The target is the HTH-type transcriptional regulator Xre, from Bacillota.

Target sequence: MENNTFGSRLKALRISKRLTQENFANLFYLNKSSISKYEKDKNLPENQLLIKIADFFEVSVDYLLCRTDQPKLLPSNPKPMTCEEFLKSYVFSNEEVDSFSSYFSFPESYKQEVLDFINFKSSSGK

Starting nanobody, numbered sequentially along the chain: QVQLQESGGGLVQPGGSLRLSCAASGTIIGRRDMGWYRQAPGKERELVASIMSSGNTFYAESVEGRFTISRDNVKNTLYLQMNSLKPEDTAMYYCRDLDGPSWGQGTQVTVSS

This is the structural model for those sequences.
């Protein structure tokens, strides 16, 4: 029920990507029984494998080992945050992130059409 | 609605190469965790390659070193370059957003001697 062990967190992450144990195991050159043992807390991966699993799910090793409840990797050193990275923050929905990101990829003529529409709606709302 | 359309399959001799394409609409492939699955007759669908939103790639052992997953954000298209094809690679190939529920119709790859 709770994501409070390595095995339970691993299982939840695997299911969130809609992966069977066999499909997941294949990506790490493992068999299904190895994944089953991990998910039942019978075994832990070796360090290199643990890191690869964390990279696949884009979570911290600390999250997998239950040292934090925050799954997302923290930046190791703050680079200037791109608009795309900001939009992936916890503030916006996935649909909103996809929409804003599309805007930044548009040709300038397309961007101007979007800006004109936004300006129209903003003026009308006042 | 996310729509994924696979293409590029065909008949090829062992040792040959194919490049599969997956054109997407309703989503930005470069921001999703994407994968290529295959399903041989009588078998379950198997994830053979993935490219995560970060750009990290993962491959099943059976295809490692022969298949390369990639993407083109300008064309919003996912690719699978398949080299050194073997008869056991014969399957219907599907692209997928790993977080999404939908499957496309797939593209058939047949490797026959």
């Amino acid at each position: 029920m709770e994501n409070n062990t390595f095995g339970s967190r691993l299982k939840a992450l695997r299911i969130s990507k809609r992966l069977t144990q066999e499909n997941f195991a294949n990506l790490f050159y493992l068999n299904k029984s190895s994944i089953s043992k991990y998910e039942k807390d019978k075994n832990l991966p070796e360090n290199q494998l643990l890191i690869k699993i964390a990279d696949f799910f884009e979570v911290s090793v600390d999250y997998l080992l239950c040292r934090t409840d925050q799954p997302k990797l923290l930046p190791s050193n703050p680079k200037p945050m791109t608009c795309e990275e900001f939009l992936k923050s916890y503030v916006f929905s996935n649909e909103e992130v996809d929409s804003f990101s599309s805007y930044f990829s548009f040709p300038e003529s397309y961007k101007q059409e979007v800006l004109d529409f936004i300006n129209f709606k903003s003026s009308s709302g006042k | 609605q996310v729509q994924l359309q696979e293409s590029g399959g065909g008949l090829v001799q062992p040792g040959g190469s194919l490049r599969l394409s997956c054109a997407a609409s309703g989503t930005i492939i470069g921001r999703r965790d994407m994968g290529w699955y295959r399903q041989a007759p009588g078998k379950e669908r198997e994830l053979v390659a993935s490219i995560m939103s970060s750009g990290n790639t993962f491959y099943a052992e059976s295809v490692e070193g022969r298949f390369t997953i990639s993407r083109d954000n300008v064309k919003n298209t996912l690719y699978l370059q398949m080299n050194s094809l073997k008869p056991e690679d014969t399957a219907m190939y599907y692209c997928r957003d790993l977080d999404g529920p939908s499957w496309g119709q797939g593209t058939q790859v047949t490797v026959s001697s």

All structures and binding effects described here are computed, and none has been measured.

The first mutant is Ile28Ser + Asp33Tyr, both in the binder's CDR1. Ile28 rests against the target's Ser101, while Asp33 forms a salt bridge with target Lys17 and lies near the like-charged target Glu58. With these substitutions, the parent sequence is predicted to remain by far the better binder. The mutant cannot be placed reliably on the target. Losing the salt bridge is a plausible cause, though the smaller, polar residue at 28 may also contribute.

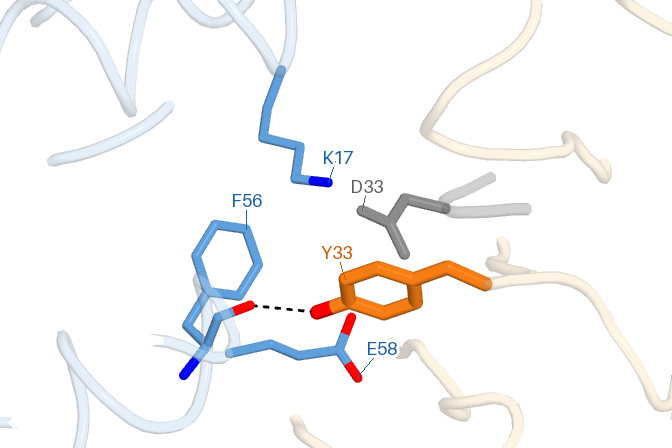
Asp33Tyr with target Lys17, Phe56 and Glu58, showing the old side chain in gray, the new one in orange and target residues in blue. Only one of the repeated predictions is pictured each time, with dashes for its possible hydrogen bonds; the discussion ignores those that don't recur across predictions.

Met52Arg changes a CDR2 methionine that leans on the target's Phe56. What follows for predicted binding is severe impairment, and no convincing complex emerges. Arginine is long and flexible like methionine, but its charged tip is probably costly to shield from water in this hydrophobic contact.

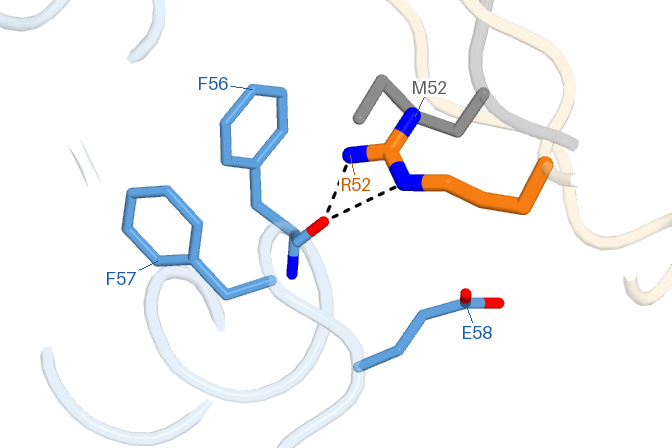
Met52Arg beside target Phe56, Phe57 and Glu58.

Ile28Val + Phe58Met trims the isoleucine beside target Ser101 and replaces the binder's Phe58, a CDR2 ring nestled among target Leu27, Phe28, Asp55 and Phe56. The pair is predicted to be strongly affinity-reducing, leaving the binding mode uncertain. Both substitutions preserve hydrophobic character, which suggests that shape matters at one or both sites.

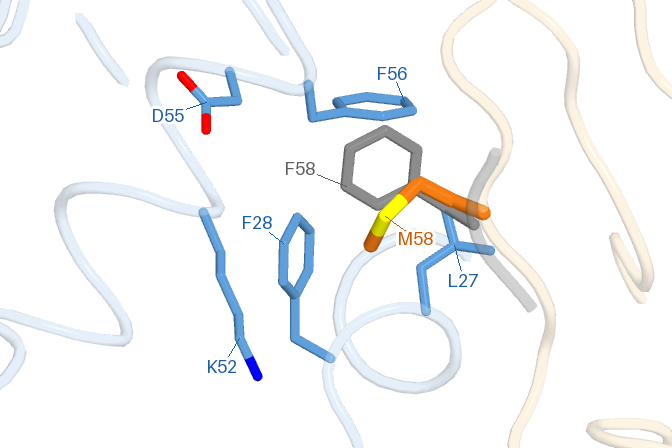
Phe58Met among target Leu27, Phe28, Lys52, Asp55 and Phe56.

Ser50Glu + Pro101Gly alters two light contacts. The binder's Ser50, in CDR2, grazes target Leu27 and Phe56, and its Pro101, in CDR3, brushes target Arg18. The computed effect on binding is highly detrimental, with no dependable docked structure. Glutamate may force a charge against a hydrophobic patch, or glycine may loosen the loop.

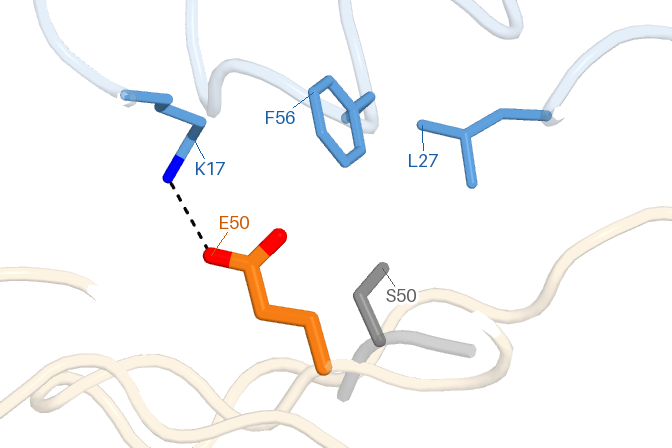
Ser50Glu near target Lys17, Leu27 and Phe56.

Met52Phe + Phe58Met swaps the two CDR2 side chains that meet the target's Phe56, including the ring that also reaches target Leu27, Phe28 and Asp55. Modelled binding after the swap is much weaker, and the nanobody finds no settled position. The amino acid composition is unchanged, so the patch seems to care where the rigid ring and the flexible chain each sit.

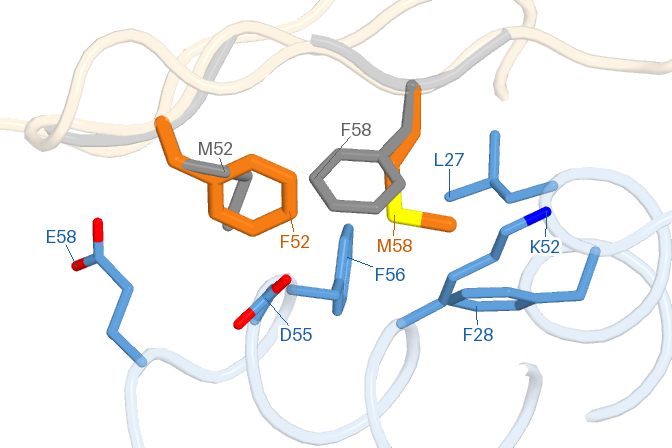
Met52Phe + Phe58Met laid onto the parent's pose, with target Leu27, Phe28, Lys52, Asp55, Phe56 and Glu58.

Tyr59Asp + Gly100Asp adds negative charge to CDR2 and CDR3. The binder's Tyr59 skims target Asn26, Leu27 and Tyr29, and its Gly100 makes a backbone hydrogen bond with target Arg18. The parent sequence is expected to outperform this mutant by a wide margin. No trustworthy complex forms, although an acid near an arginine might seem attractive. The old contacts do not reveal which substitution is responsible.

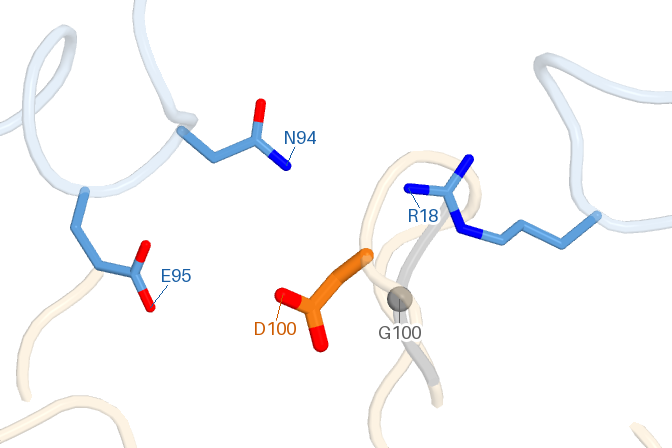
Gly100Asp with target Arg18, Asn94 and Glu95.

Tyr59Phe + Asp99Thr removes the hydroxyl from that same tyrosine and the charge from CDR3's Asp99, which has a salt bridge to target Lys17 and a backbone hydrogen bond with target Arg18. The prediction is essentially no net effect on binding, so the parent sequence stays. Phe59 keeps the light contacts, and Thr99 keeps the backbone bond while giving up the salt bridge. That bridge appears dispensable, unless the other substitution compensates for it.

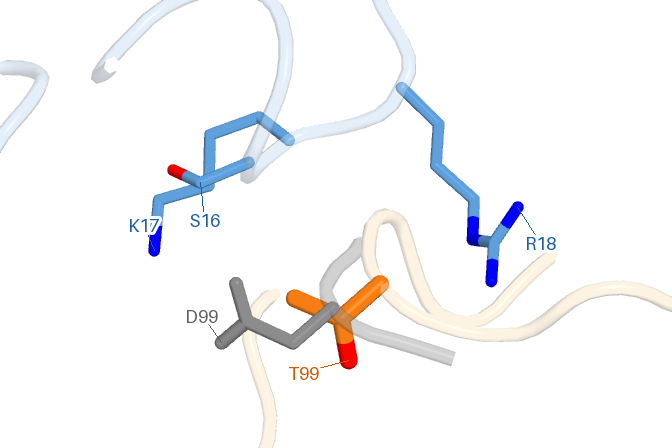
Asp99Thr alongside target Ser16, Lys17 and Arg18.

Asn56Glu replaces a CDR2 residue that makes only glancing contact with the target's Asp55. It is predicted to be sharply affinity-reducing, and the mutant has no well-defined place on the target. Repulsion between the new glutamate and that aspartate is a likely reason. Even a marginal position can put a charge somewhere unwelcome.

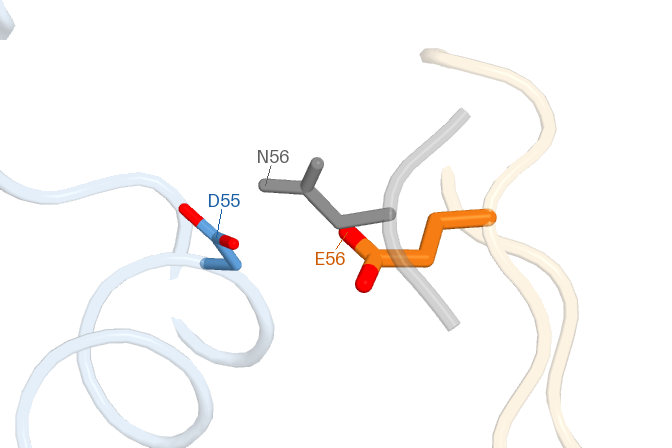
Asn56Glu next to target Asp55.

Ser54Leu changes a CDR2 serine that hydrogen-bonds to the target's Glu58 through both backbone and side chain. The modelled effect on binding is favorable, and this mutant becomes the parent sequence. Leu54 retains the backbone bond and lies against the glutamate, while the binder's neighboring Ser53 gains a backbone hydrogen bond to it. Glutamate has a nonpolar stem beneath its charged tip, so closer packing and the added bond plausibly outweigh the lost hydroxyl.

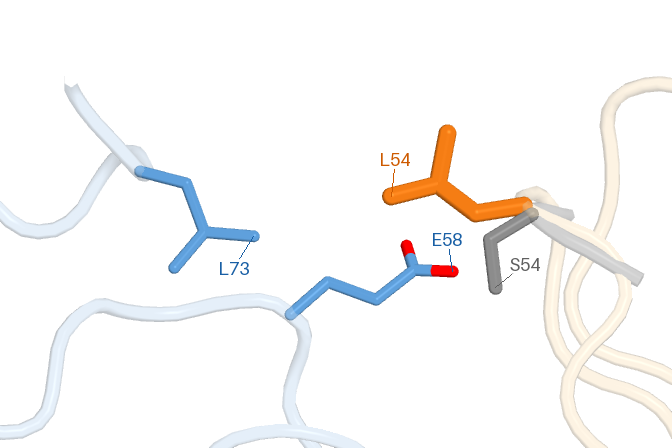
Ser54Leu with target Glu58 and Leu73.

On this new background, Phe58Val + Gly100Thr puts branched side chains at two sites. The binder's Phe58 fills the patch around target Leu27, Phe28, Asp55 and Phe56, and Gly100 has its backbone bond with target Arg18. Predicted binding is far weaker, with no credible bound arrangement. Valine probably leaves much of the ring's space empty, though threonine's share of the loss is unknown.

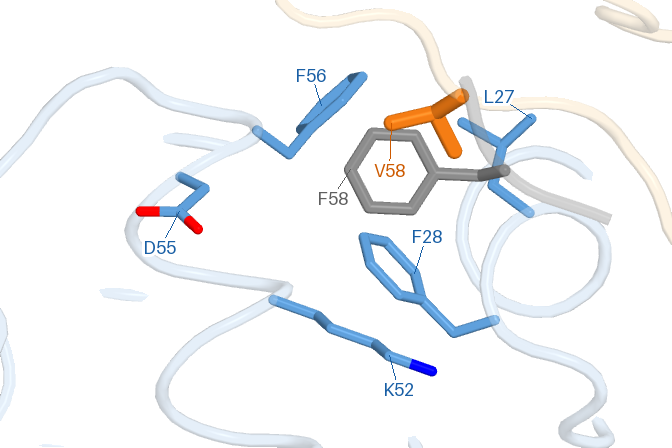
Phe58Val among target Leu27, Phe28, Lys52, Asp55 and Phe56.

Phe58Leu changes only the binder's ring in that patch, where its neighbors include the target's aromatic Phe28 and Phe56. The parent sequence is again predicted to be much the better binder, and the mutant's placement is unresolved. This substitution isolates the position: even a sizeable hydrophobic replacement falls short. A broad, flat ring seems necessary, which would also fit the earlier methionine and valine mutants.

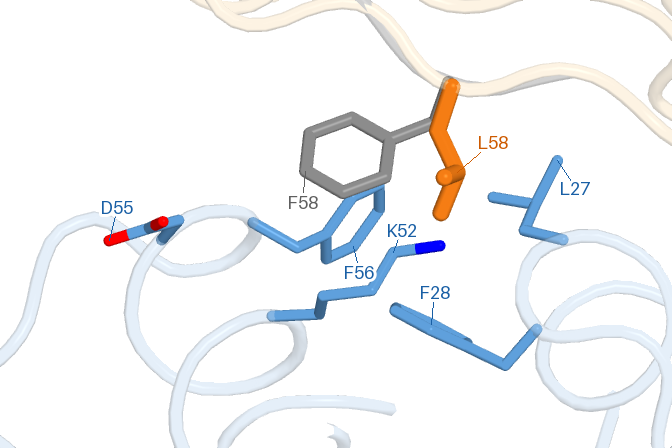
Phe58Leu laid onto the parent's pose, with target Leu27, Phe28, Lys52, Asp55 and Phe56.

Met52Lys + Phe58Asn makes both of these CDR2 positions polar. In the current parent, Met52 touches target Phe56 and Glu58, while the binder's Phe58 occupies its usual patch. The computed consequence is a large impairment of binding, with no reliable complex. Any attraction between lysine and the target's glutamate is apparently too little to make up for the hydrophobic contacts.

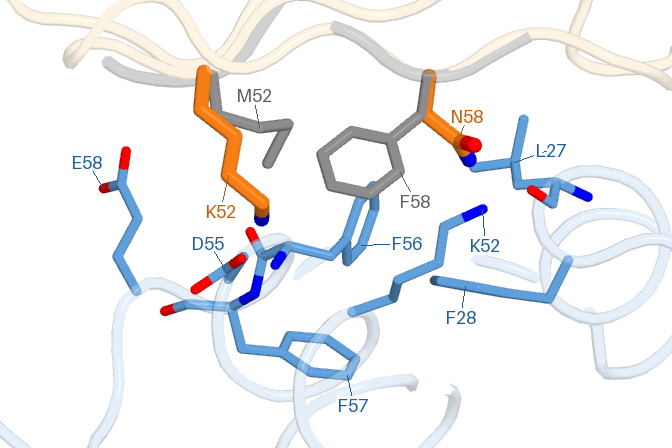
Met52Lys + Phe58Asn laid onto the parent's pose, with target Leu27, Phe28, Lys52, Asp55, Phe56, Phe57 and Glu58.

Asn56Gly removes the binder side chain that brushes the target's Asp55. It comes out roughly affinity-neutral in the prediction and is not carried forward. Gly56 has no consistent contact with the target, while the binder's Arg96 picks up a hydrogen bond to the backbone of target Arg18. The asparagine seems to contribute little, so the earlier trouble with glutamate probably came from what it added.

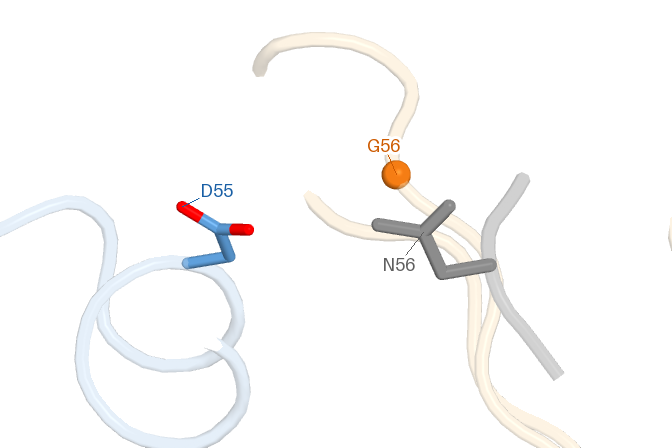
Asn56Gly next to target Asp55.

Leu98Phe + Gly100Arg enlarges two CDR3 residues. Leu98 only grazes target Ser16, Lys17 and Arg18, and Gly100 makes the backbone hydrogen bond with that arginine. The predicted effect on binding is favorable, and both substitutions join Ser54Leu in the parent sequence.

Phe98 now presses against target Lys17 and Leu19, whereas Arg100 loses the backbone bond and makes only slight contact with target Arg18. The binder's Pro101 settles against that arginine, and its Arg96 no longer has a close like-charge encounter with it. Better nonpolar packing and reduced repulsion could explain the gain, but neither substitution can be credited alone. Position 100 evidently need not be glycine, at least with Phe98 present.

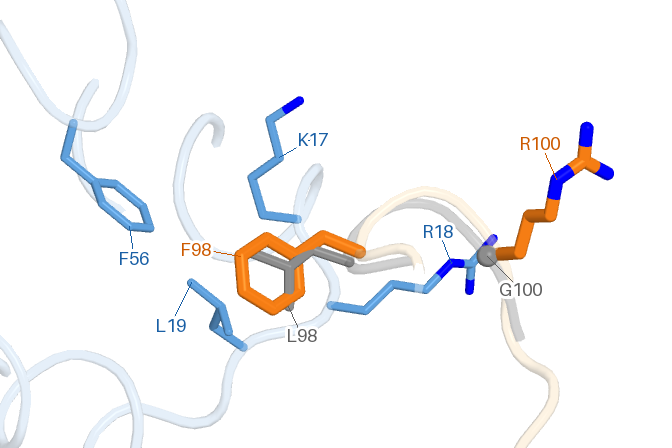
Leu98Phe + Gly100Arg, with the old binder laid onto the new pose, beside target Lys17, Arg18, Leu19 and Phe56.

Asn56Asp + Phe58Asp introduces acids into CDR2, where the asparagine skims target Asp55 and the ring sits among target Leu27, Phe28, Asp55 and Phe56. Binding is expected to be much weaker, and no clear binding mode survives. The mutant combines two likely liabilities: a missing aromatic anchor and negative charge near the target's aspartate.

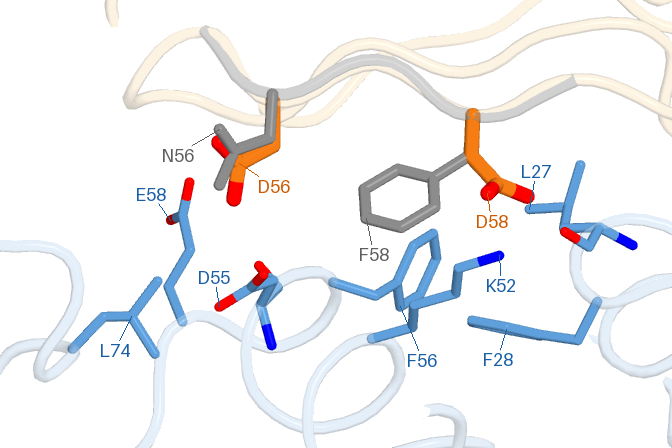
Asn56Asp + Phe58Asp laid onto the parent's pose, with target Leu27, Phe28, Lys52, Asp55, Phe56, Glu58 and Leu74.

Asp33Lys reverses the charge of the CDR1 residue that pairs with target Lys17 and sits close to target Glu58. The parent sequence is predicted to bind far better than this mutant, which cannot be docked with any certainty. Lysine might have suited the glutamate, but it breaks the salt bridge and faces another lysine. Together with the earlier mutant carrying tyrosine here, this suggests that pairing with Lys17 matters more than avoiding Glu58.

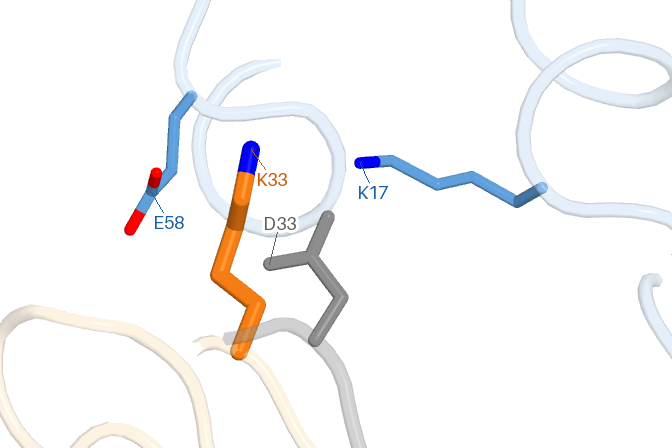
Asp33Lys with target Lys17 and Glu58.

The best design overall carries Ser54Leu + Leu98Phe + Gly100Arg. It is predicted to bind far better than the starting nanobody, although confidence in its modelled interface is only moderate.

Final sequence: QVQLQESGGGLVQPGGSLRLSCAASGTIIGRRDMGWYRQAPGKERELVASIMSLGNTFYAESVEGRFTISRDNVKNTLYLQMNSLKPEDTAMYYCRDFDRPSWGQGTQVTVSS

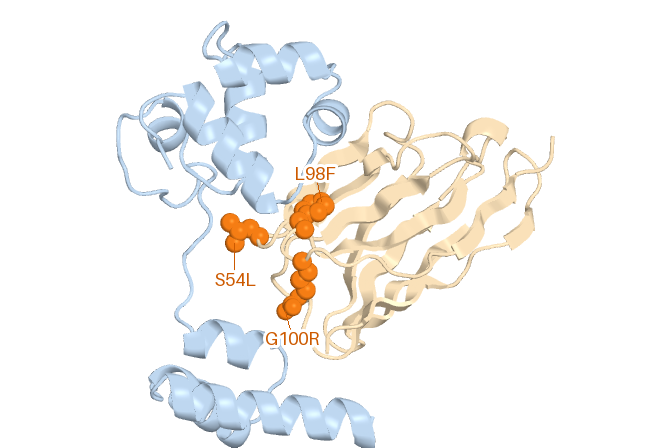
The final complex, with the target in pale blue, the binder in pale orange and side chains that differ from the start as orange spheres.

For this target, the predictions favor a hydrophobic CDR2 core. Keep phenylalanine at binder position 58, against target Leu27, Phe28, Asp55 and Phe56, and methionine at binder position 52, against that same Phe56. Beside them, the binder's Ser53 and Leu54 engage target Glu58 through hydrogen bonds and packing.

Around the target's Lys17, Arg18 and Leu19, the predictions favor the binder's Asp33 for its salt bridge and a CDR3 carrying Phe98 and Arg100 together, with Arg96 and Pro101 resting on the target's arginine. The salt bridge from binder Asp99 looks less important. In the framework, Leu47 meets target Asn23 and Leu27, and Glu61 and Glu64 meet target Tyr29, but no mutant tests these contacts.

The changes to avoid are a smaller or nonaromatic residue at binder position 58, a positive charge at 52 or 33, and an acid at 56. Acids at binder positions 50, 59 and 100 are also suspect, though each appears only alongside another substitution. The predicted gains come from keeping the core intact and placing larger side chains around it.